# Tuning a nanobody against an Smr domain, swap by swap

The target is the Smr domain of the Smr domain-containing protein C11H11.03c from Schizosaccharomyces pombe.

Target sequence: IDLHGLYIDEAVQAVQQRIENCIRRGDNHLHIIVGRGNHSANHVEKLRPAIVRMLEQQSIKYNSEVNEGRIYVYLP

Starting nanobody, numbered sequentially along the chain: EVQLVESGGGLVQPGGSLRLSCAASGFDFGLFYMSWVRQAPGKGLEWIGRIELLGSTDYNPSLKSLVTISRDNSKNTLYLQMNSLRAEDTATYYCARRLLLGLRPGDALDIWGQGTTVTVSS

In silico complex, binder last:
Amino acid sequence: IDLHGLYIDEAVQAVQQRIENCIRRGDNHLHIIVGRGNHSANHVEKLRPAIVRMLEQQSIKYNSEVNEGRIYVYLP
Amino acid sequence: EVQLVESGGGLVQPGGSLRLSCAASGFDFGLFYMSWVRQAPGKGLEWIGRIELLGSTDYNPSLKSLVTISRDNSKNTLYLQMNSLRAEDTATYYCARRLLLGLRPGDALDIWGQGTTVTVSS
């Protein structure tokens, strides 16, 4: 899922909706794109922490390498 | 400390309306789906509905025409508007925080308020 161009609130909701759909379909992973390299670095700087905070509060396992602009989510 | 506190319950006449509030503290309210659940005296829990982060809602089909769930993320408050109340709507109403990773719909609700009691009687 690509969060490019979304407001922070929209992005968090989109991720939550996608996670629900993944669980329903039996998918066990999700890749989230928070950055596009040449788009606003300030937006990526705000978006990534918000998604990570949401995943942590939901106790959802993830891997978030600082330099990738991506978050890898692992679903049961 | 994570806390949910319901308010606005009381006695209302049949056909009346009531708005319940749920004040949230101790967590990032804007990052969680929220739900309302009720329990009539001597009965089990009945799911009313849930609300997503930006206000999209999903309701128990049997209650959909009677209730409206809303939220104000800037005030950390969840609301339940109930209209055309009937005696069978007498119950304790709970707000609850929903987790995404639940095995069953009821298992997704991890933090509950103390409840607020609504009595519909003439």

All structures and binding effects here are computed predictions, and none has been measured.

## 1. L54K

Problem: Would L54K, in the nanobody's CDR2 loop, tighten or loosen the grip on the target?

Solution: Neither, the prediction suggests. With leucine or positively charged lysine, the nanobody finds no reliable binding position, so there are no contacts to interpret. The starting design remains the baseline.

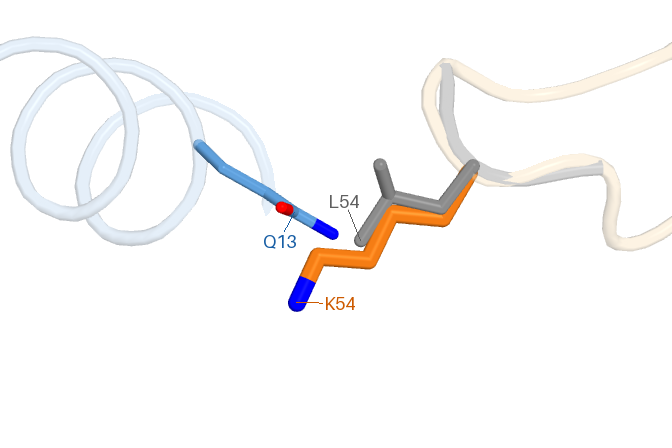
L54K near target Q13, with the old binder laid onto the new pose, the old side chain gray, the new one orange and target residues blue. The close-ups each come from a single predicted structure, whose polar contacts are dashed; the text follows the consensus of the predictions, so the two can differ.

## 2. F32Y and E52N

Problem: Is the interaction likely to be reinforced by F32Y in CDR1 together with E52N in CDR2?

Solution: No, it is predicted to be undermined. The pair adds a hydroxyl to a ring and removes a negative charge. The pose stays uncertain, and neither swap can be blamed alone.

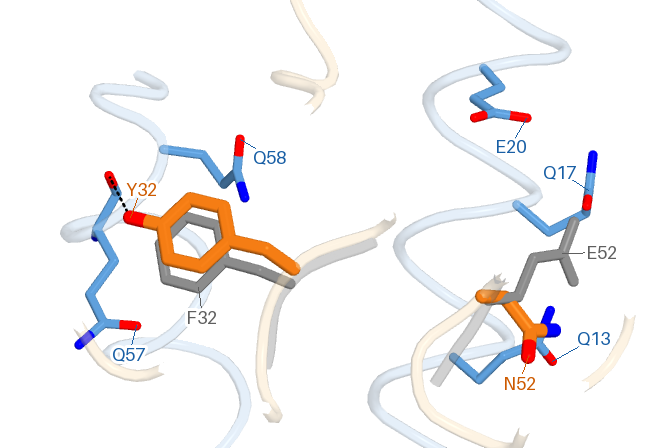
F32Y and E52N with target Q13, Q17, E20, Q57 and Q58.

## 3. F32S and E52H

Problem: Does the variant with F32S and E52H represent an improvement in binding?

Solution: No, a predicted regression. Here the CDR1 ring shrinks to serine and the CDR2 acid becomes histidine. Again, no trustworthy pose shows why the pair does worse.

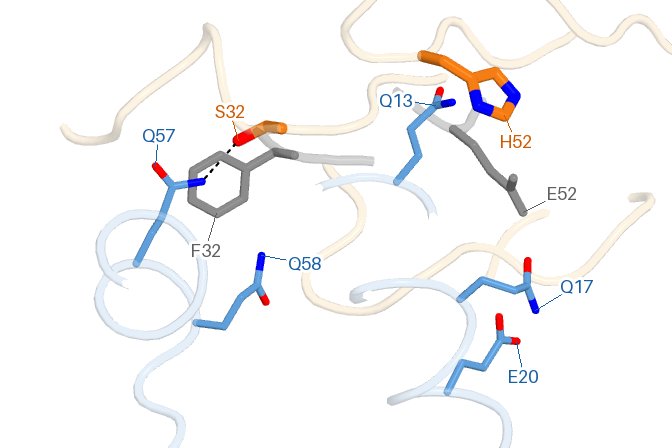
F32S and E52H with target Q13, Q17, E20, Q57 and Q58.

## 4. L31F

Problem: Would L31F, in CDR1, tighten or loosen the grip?

Solution: Tighten it greatly, according to the prediction. A defined pose emerges where leucine gave none. Binder F31 rests against target V12, R53, M54 and Q57, while its backbone hydrogen-bonds to target Q16 and Q58.

Valine, methionine and the carbon stems of arginine and glutamine offer a largely nonpolar surface, which a broad ring plausibly covers better than leucine does. L31F joins the baseline.

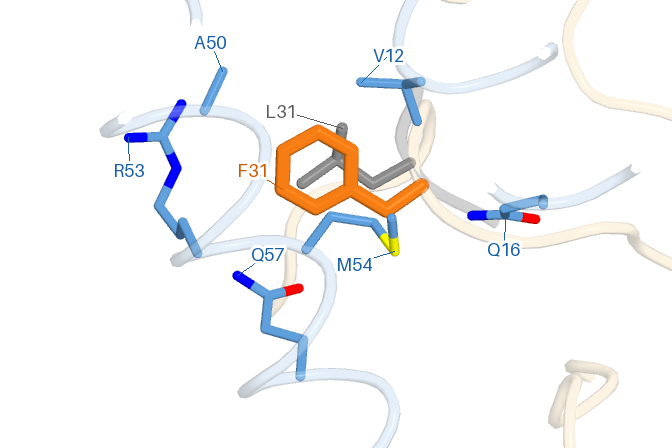
L31F among target V12, Q16, A50, R53, M54 and Q57.

## 5. F27T

Problem: Is the interaction likely to be reinforced by F27T in CDR1?

Solution: No, it is predicted to be badly undermined. Either residue only grazes target Q57. Elsewhere, binder Y33 loses its hydrogen bond to target Q13 and binder R50 approaches the similarly charged target R24, although binder L54 gains contact with target E10. The ring may matter because it supports the shape of CDR1.

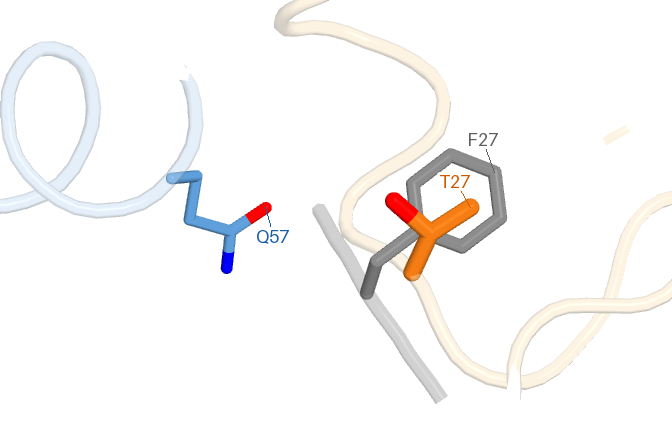
F27T beside target Q57.

## 6. R98K

Problem: Does the R98K variant, in CDR3, improve binding?

Solution: No, predicted binding is neither better nor worse. Arginine forms a salt bridge with target E20, whereas lysine merely brushes target Q58. Binder L54 and L103 gain packing against target E10 and I23, respectively, and binder R50 nears the positive target R24. The bridge appears dispensable, or the new packing offsets its loss. The baseline keeps R98.

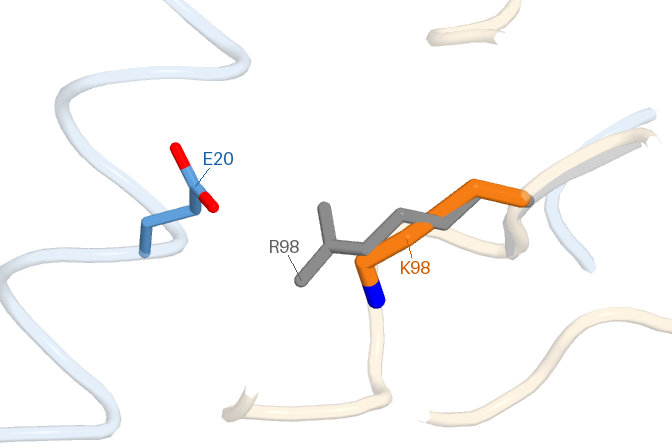
R98K beside target E20.

## 7. P105S

Problem: Would P105S, in CDR3, tighten or loosen the grip?

Solution: Neither is expected. Proline and the more flexible serine both lack lasting contact with the target. Binder E52 gains a hydrogen bond to target Q13, and binder L54 and L103 reach target E10 and I23, with no net benefit. The baseline stands.

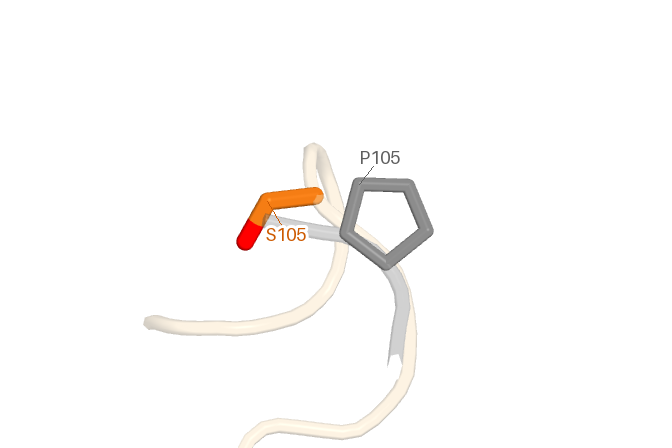
P105S, with no target residue close enough to draw.

## 8. L99Y

Problem: Is the interaction likely to be reinforced by L99Y in CDR3?

Solution: No, the modelled interaction weakens. Leucine lightly touches target Q58, and tyrosine only skims target Q58 and S59. Despite some new contacts elsewhere, binder F31 loses its packing against target Q57, and binder Y33 loses its hydrogen bond and packing with target E20. The larger ring may be nudging CDR1 out of place.

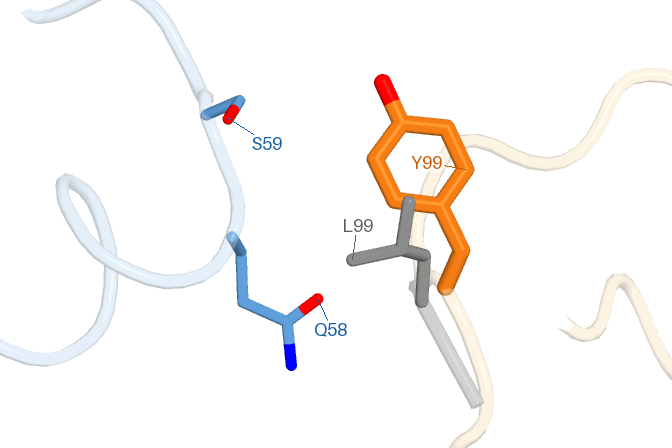
L99Y beside target Q58 and S59.

## 9. R104L and A108G

Problem: Does the variant with R104L and A108G, both in CDR3, represent an improvement?

Solution: Yes, a slight one in predicted binding. Neither position holds a steady contact before or after, so the interface does not explain it. Removing a charge or freeing the backbone might help the loop settle, but the swaps cannot be credited separately. Both enter the baseline.

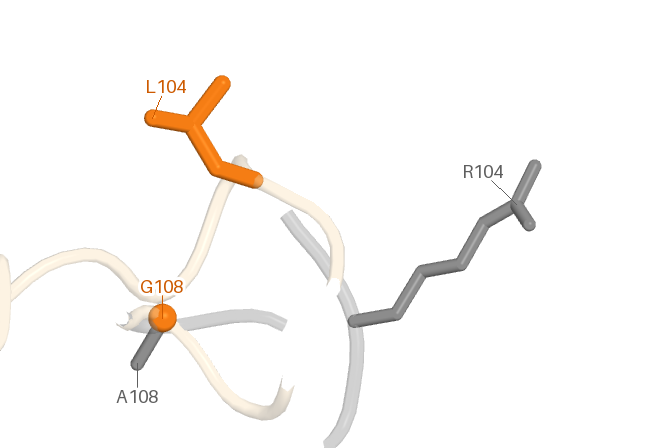
R104L and A108G, with the old binder laid onto the new pose and no target residue near enough to draw.

## 10. L101P and P105G

Problem: Would L101P with P105G, both in CDR3, tighten or loosen the grip?

Solution: Loosen it sharply, the prediction says. Binder L101 lies against target I60 and P76, while proline meets target I19, I23 and I60. Binder position 105 still has no steady partner.

Elsewhere, some new packing appears, but binder F31, Y33 and L53 lose contacts with target Q57, Q13 and Q16, respectively. Adding one proline and removing another could reshape CDR3, though either swap may be responsible.

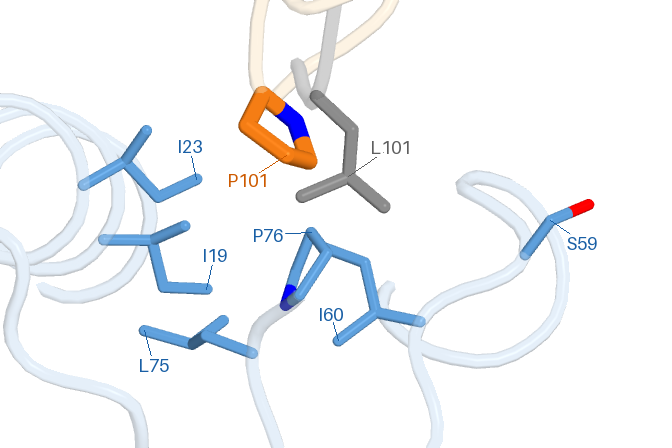
L101P among target I19, I23, S59, I60, L75 and P76.

## 11. L101F

Problem: Is the interaction likely to be reinforced by L101F in CDR3?

Solution: No, it is expected to be undermined. Phenylalanine keeps leucine's partners, target I60 and P76. Binder L99 gains packing against target Q58, but binder F31 loses it with target Q57. This nonpolar patch seems to suit leucine's shape better than a bulkier ring.

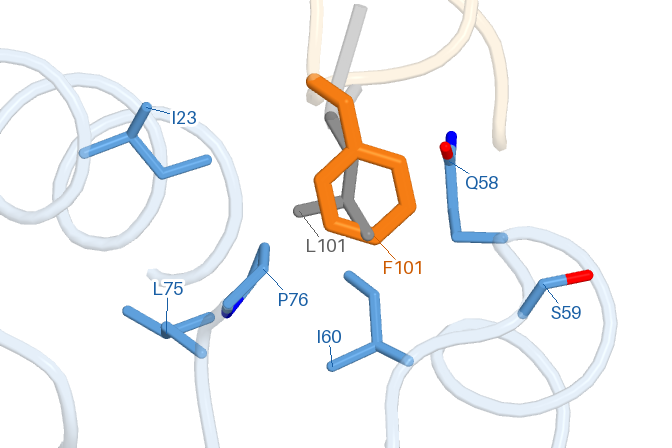
L101F among target I23, Q58, S59, I60, L75 and P76.

## 12. L99H

Problem: Does the L99H variant, in CDR3, improve binding?

Solution: No, it is a computed regression. Histidine presses against target Q58 and hydrogen-bonds to its backbone, where leucine only brushed it. Other packing appears too, but binder D28 and Y33 lose hydrogen bonds to target Q57 and Q13, and binder L53 comes off target Q16. As with tyrosine, a ring here seems to cost contacts in other loops.

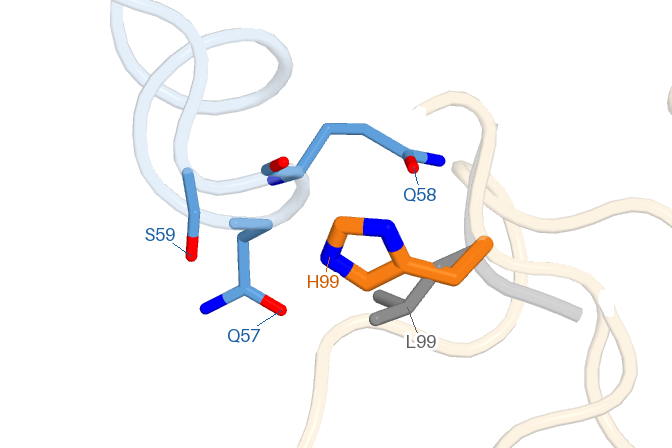
L99H beside target Q57, Q58 and S59.

## 13. F31L

Problem: Would F31L, restoring the original CDR1 residue, tighten or loosen the grip?

Solution: Loosen it, by a large predicted margin. Leucine keeps the backbone hydrogen bond to target Q16 and the packing against target R53 and M54, but gives up target V12, Q57 and Q58. Binder D28 also loses its hold on target Q57. This suggests that the ring both covers its own patch and seats the surrounding loop.

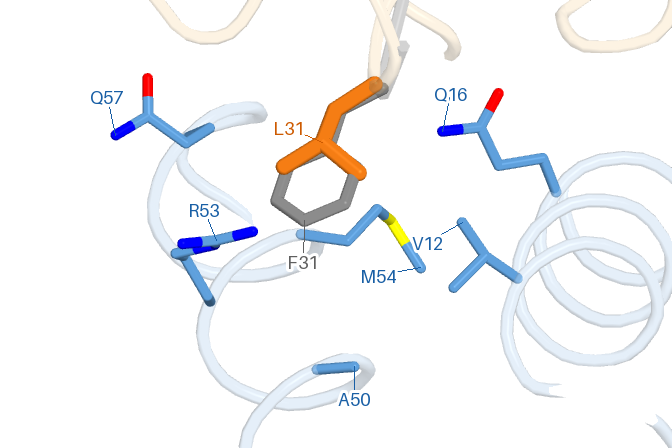
F31L among target V12, Q16, A50, R53, M54 and Q57.

## 14. L54I

Problem: Is the interaction likely to be reinforced by L54I in CDR2?

Solution: No, it is predicted to suffer. Leucine touches target D9 and Q13, while isoleucine keeps only Q13 and adds a backbone hydrogen bond to it. Target Q13 also trades a hydrogen bond with binder Y33 for one with binder E52. Branching closer to the backbone may fit less comfortably here.

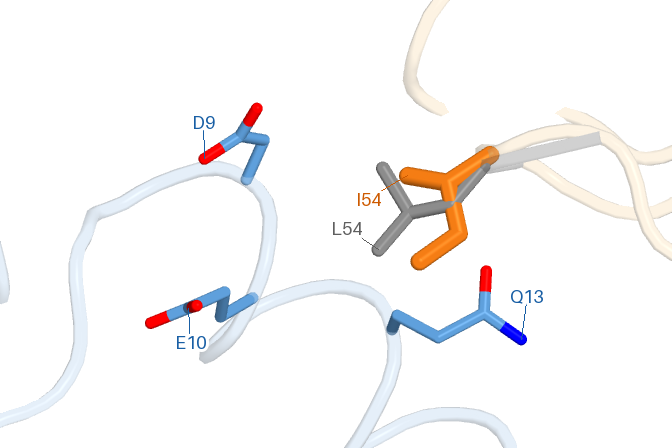
L54I near target D9, E10 and Q13.

## 15. R50H

Problem: Does the R50H variant, in CDR2, represent an improvement?

Solution: No, computed binding is about the same. Arginine just reaches target E20, and histidine has no lasting contact. Binder L103 gains packing against target I23, while binder F31, Y33 and L53 lose contacts with target Q57, Q13 and Q16. These same losses occur in variant 10, so they cannot alone explain its sharp drop. The baseline keeps R50.

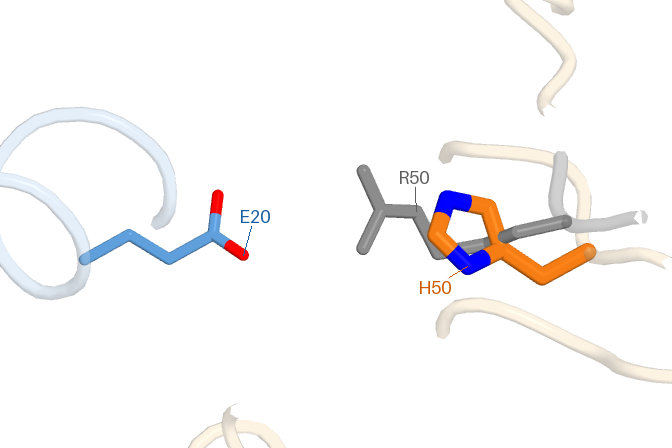
R50H near target E20.

## 16. F27S and D28N

Problem: Would F27S with D28N, both in CDR1, tighten or loosen the grip?

Solution: The predicted grip loosens severely, and the pose becomes unreliable. In the baseline, binder D28 forms a salt bridge with target R53, and both hydrogen-bonds to and packs against target Q57. Asparagine removes the charge behind that bridge, while serine removes the F27 ring that grazes target Q57. Since F27T alone is so costly, D28N cannot be singled out.

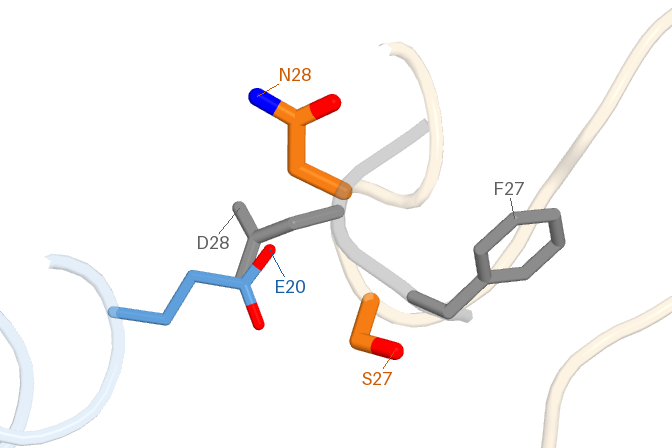
F27S and D28N, with the old binder laid onto the new pose and target E20 drawn.

## 17. L54E

Problem: Is the interaction likely to be reinforced by L54E in CDR2?

Solution: Yes, it is predicted to be slightly reinforced. Glutamate stays against target Q13 but leaves target D9, and binder L99 gains packing against target Q58. Binder Y33 and L53 lose hydrogen bonds to target Q13, and binder R98 loses its salt bridge with target E20.

The contacts do not explain the gain, especially with acidic target residues nearby. L54E joins the baseline.

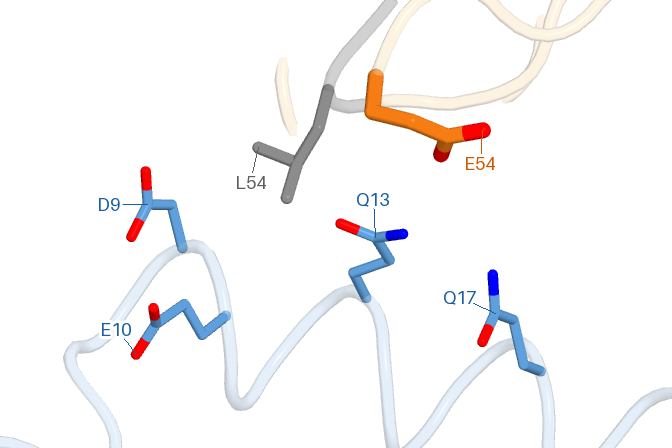
L54E near target D9, E10, Q13 and Q17.

## 18. D28T

Problem: Does the D28T variant, in CDR1, improve binding?

Solution: No, it is a large predicted regression, with no dependable pose left. Neutral, branched threonine cannot reproduce aspartate's salt bridge to target R53 and may also disturb its hydrogen bonds to target Q57. With binder F27 untouched, this variant shows that D28 matters in itself.

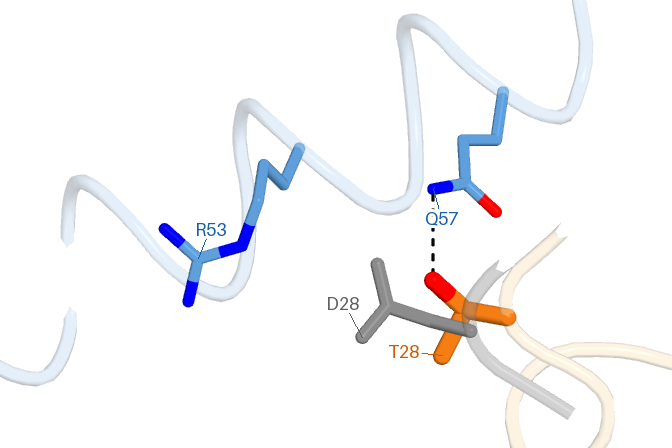
D28T beside target R53 and Q57.

## What this target wants

The best design is variant 17, which carries L31F, L54E, R104L and A108G. It is predicted to bind far better than the start, with moderate confidence in the modelled interface.

Final nanobody: EVQLVESGGGLVQPGGSLRLSCAASGFDFGFFYMSWVRQAPGKGLEWIGRIELEGSTDYNPSLKSLVTISRDNSKNTLYLQMNSLRAEDTATYYCARRLLLGLLPGDGLDIWGQGTTVTVSS

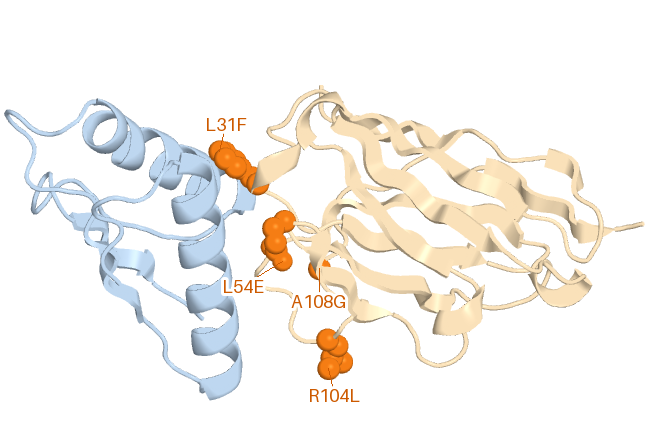
The final complex, with the target pale blue, the binder pale orange and the side chains that differ from the start as orange spheres.

The predictions favor a binder anchored through CDR1. They call for phenylalanine at binder position 31, spanning target V12, R53, M54 and Q57, and aspartate at 28, engaging target R53 and Q57. They also favor keeping binder F27, perhaps as internal support. The rings of binder F32 and Y33 extend the interface to target Q57, Q58 and E20, though neither is tested alone.

Leucines supply much of the remaining packing. Binder L99 meets target Q58, and binder L101 meets target I60 and P76. The untested binder L53 and L100 lie along the helical stretch from target V12 to I19. At binder position 54, glutamate has a slight edge over leucine. Binder positions 50, 98 and 105 tolerate the single swaps tried, and the R104L and A108G pair helps a little.

The predictions argue against shrinking the binder's rings at 27 or 31, replacing the aspartate at 28, adding aromatic rings at 99 or 101, and using isoleucine at 54. They also disfavor L101P with P105G, and both paired swaps at 32 and 52. Overall, they favor a well-seated CDR1 over extra contacts gained at its expense.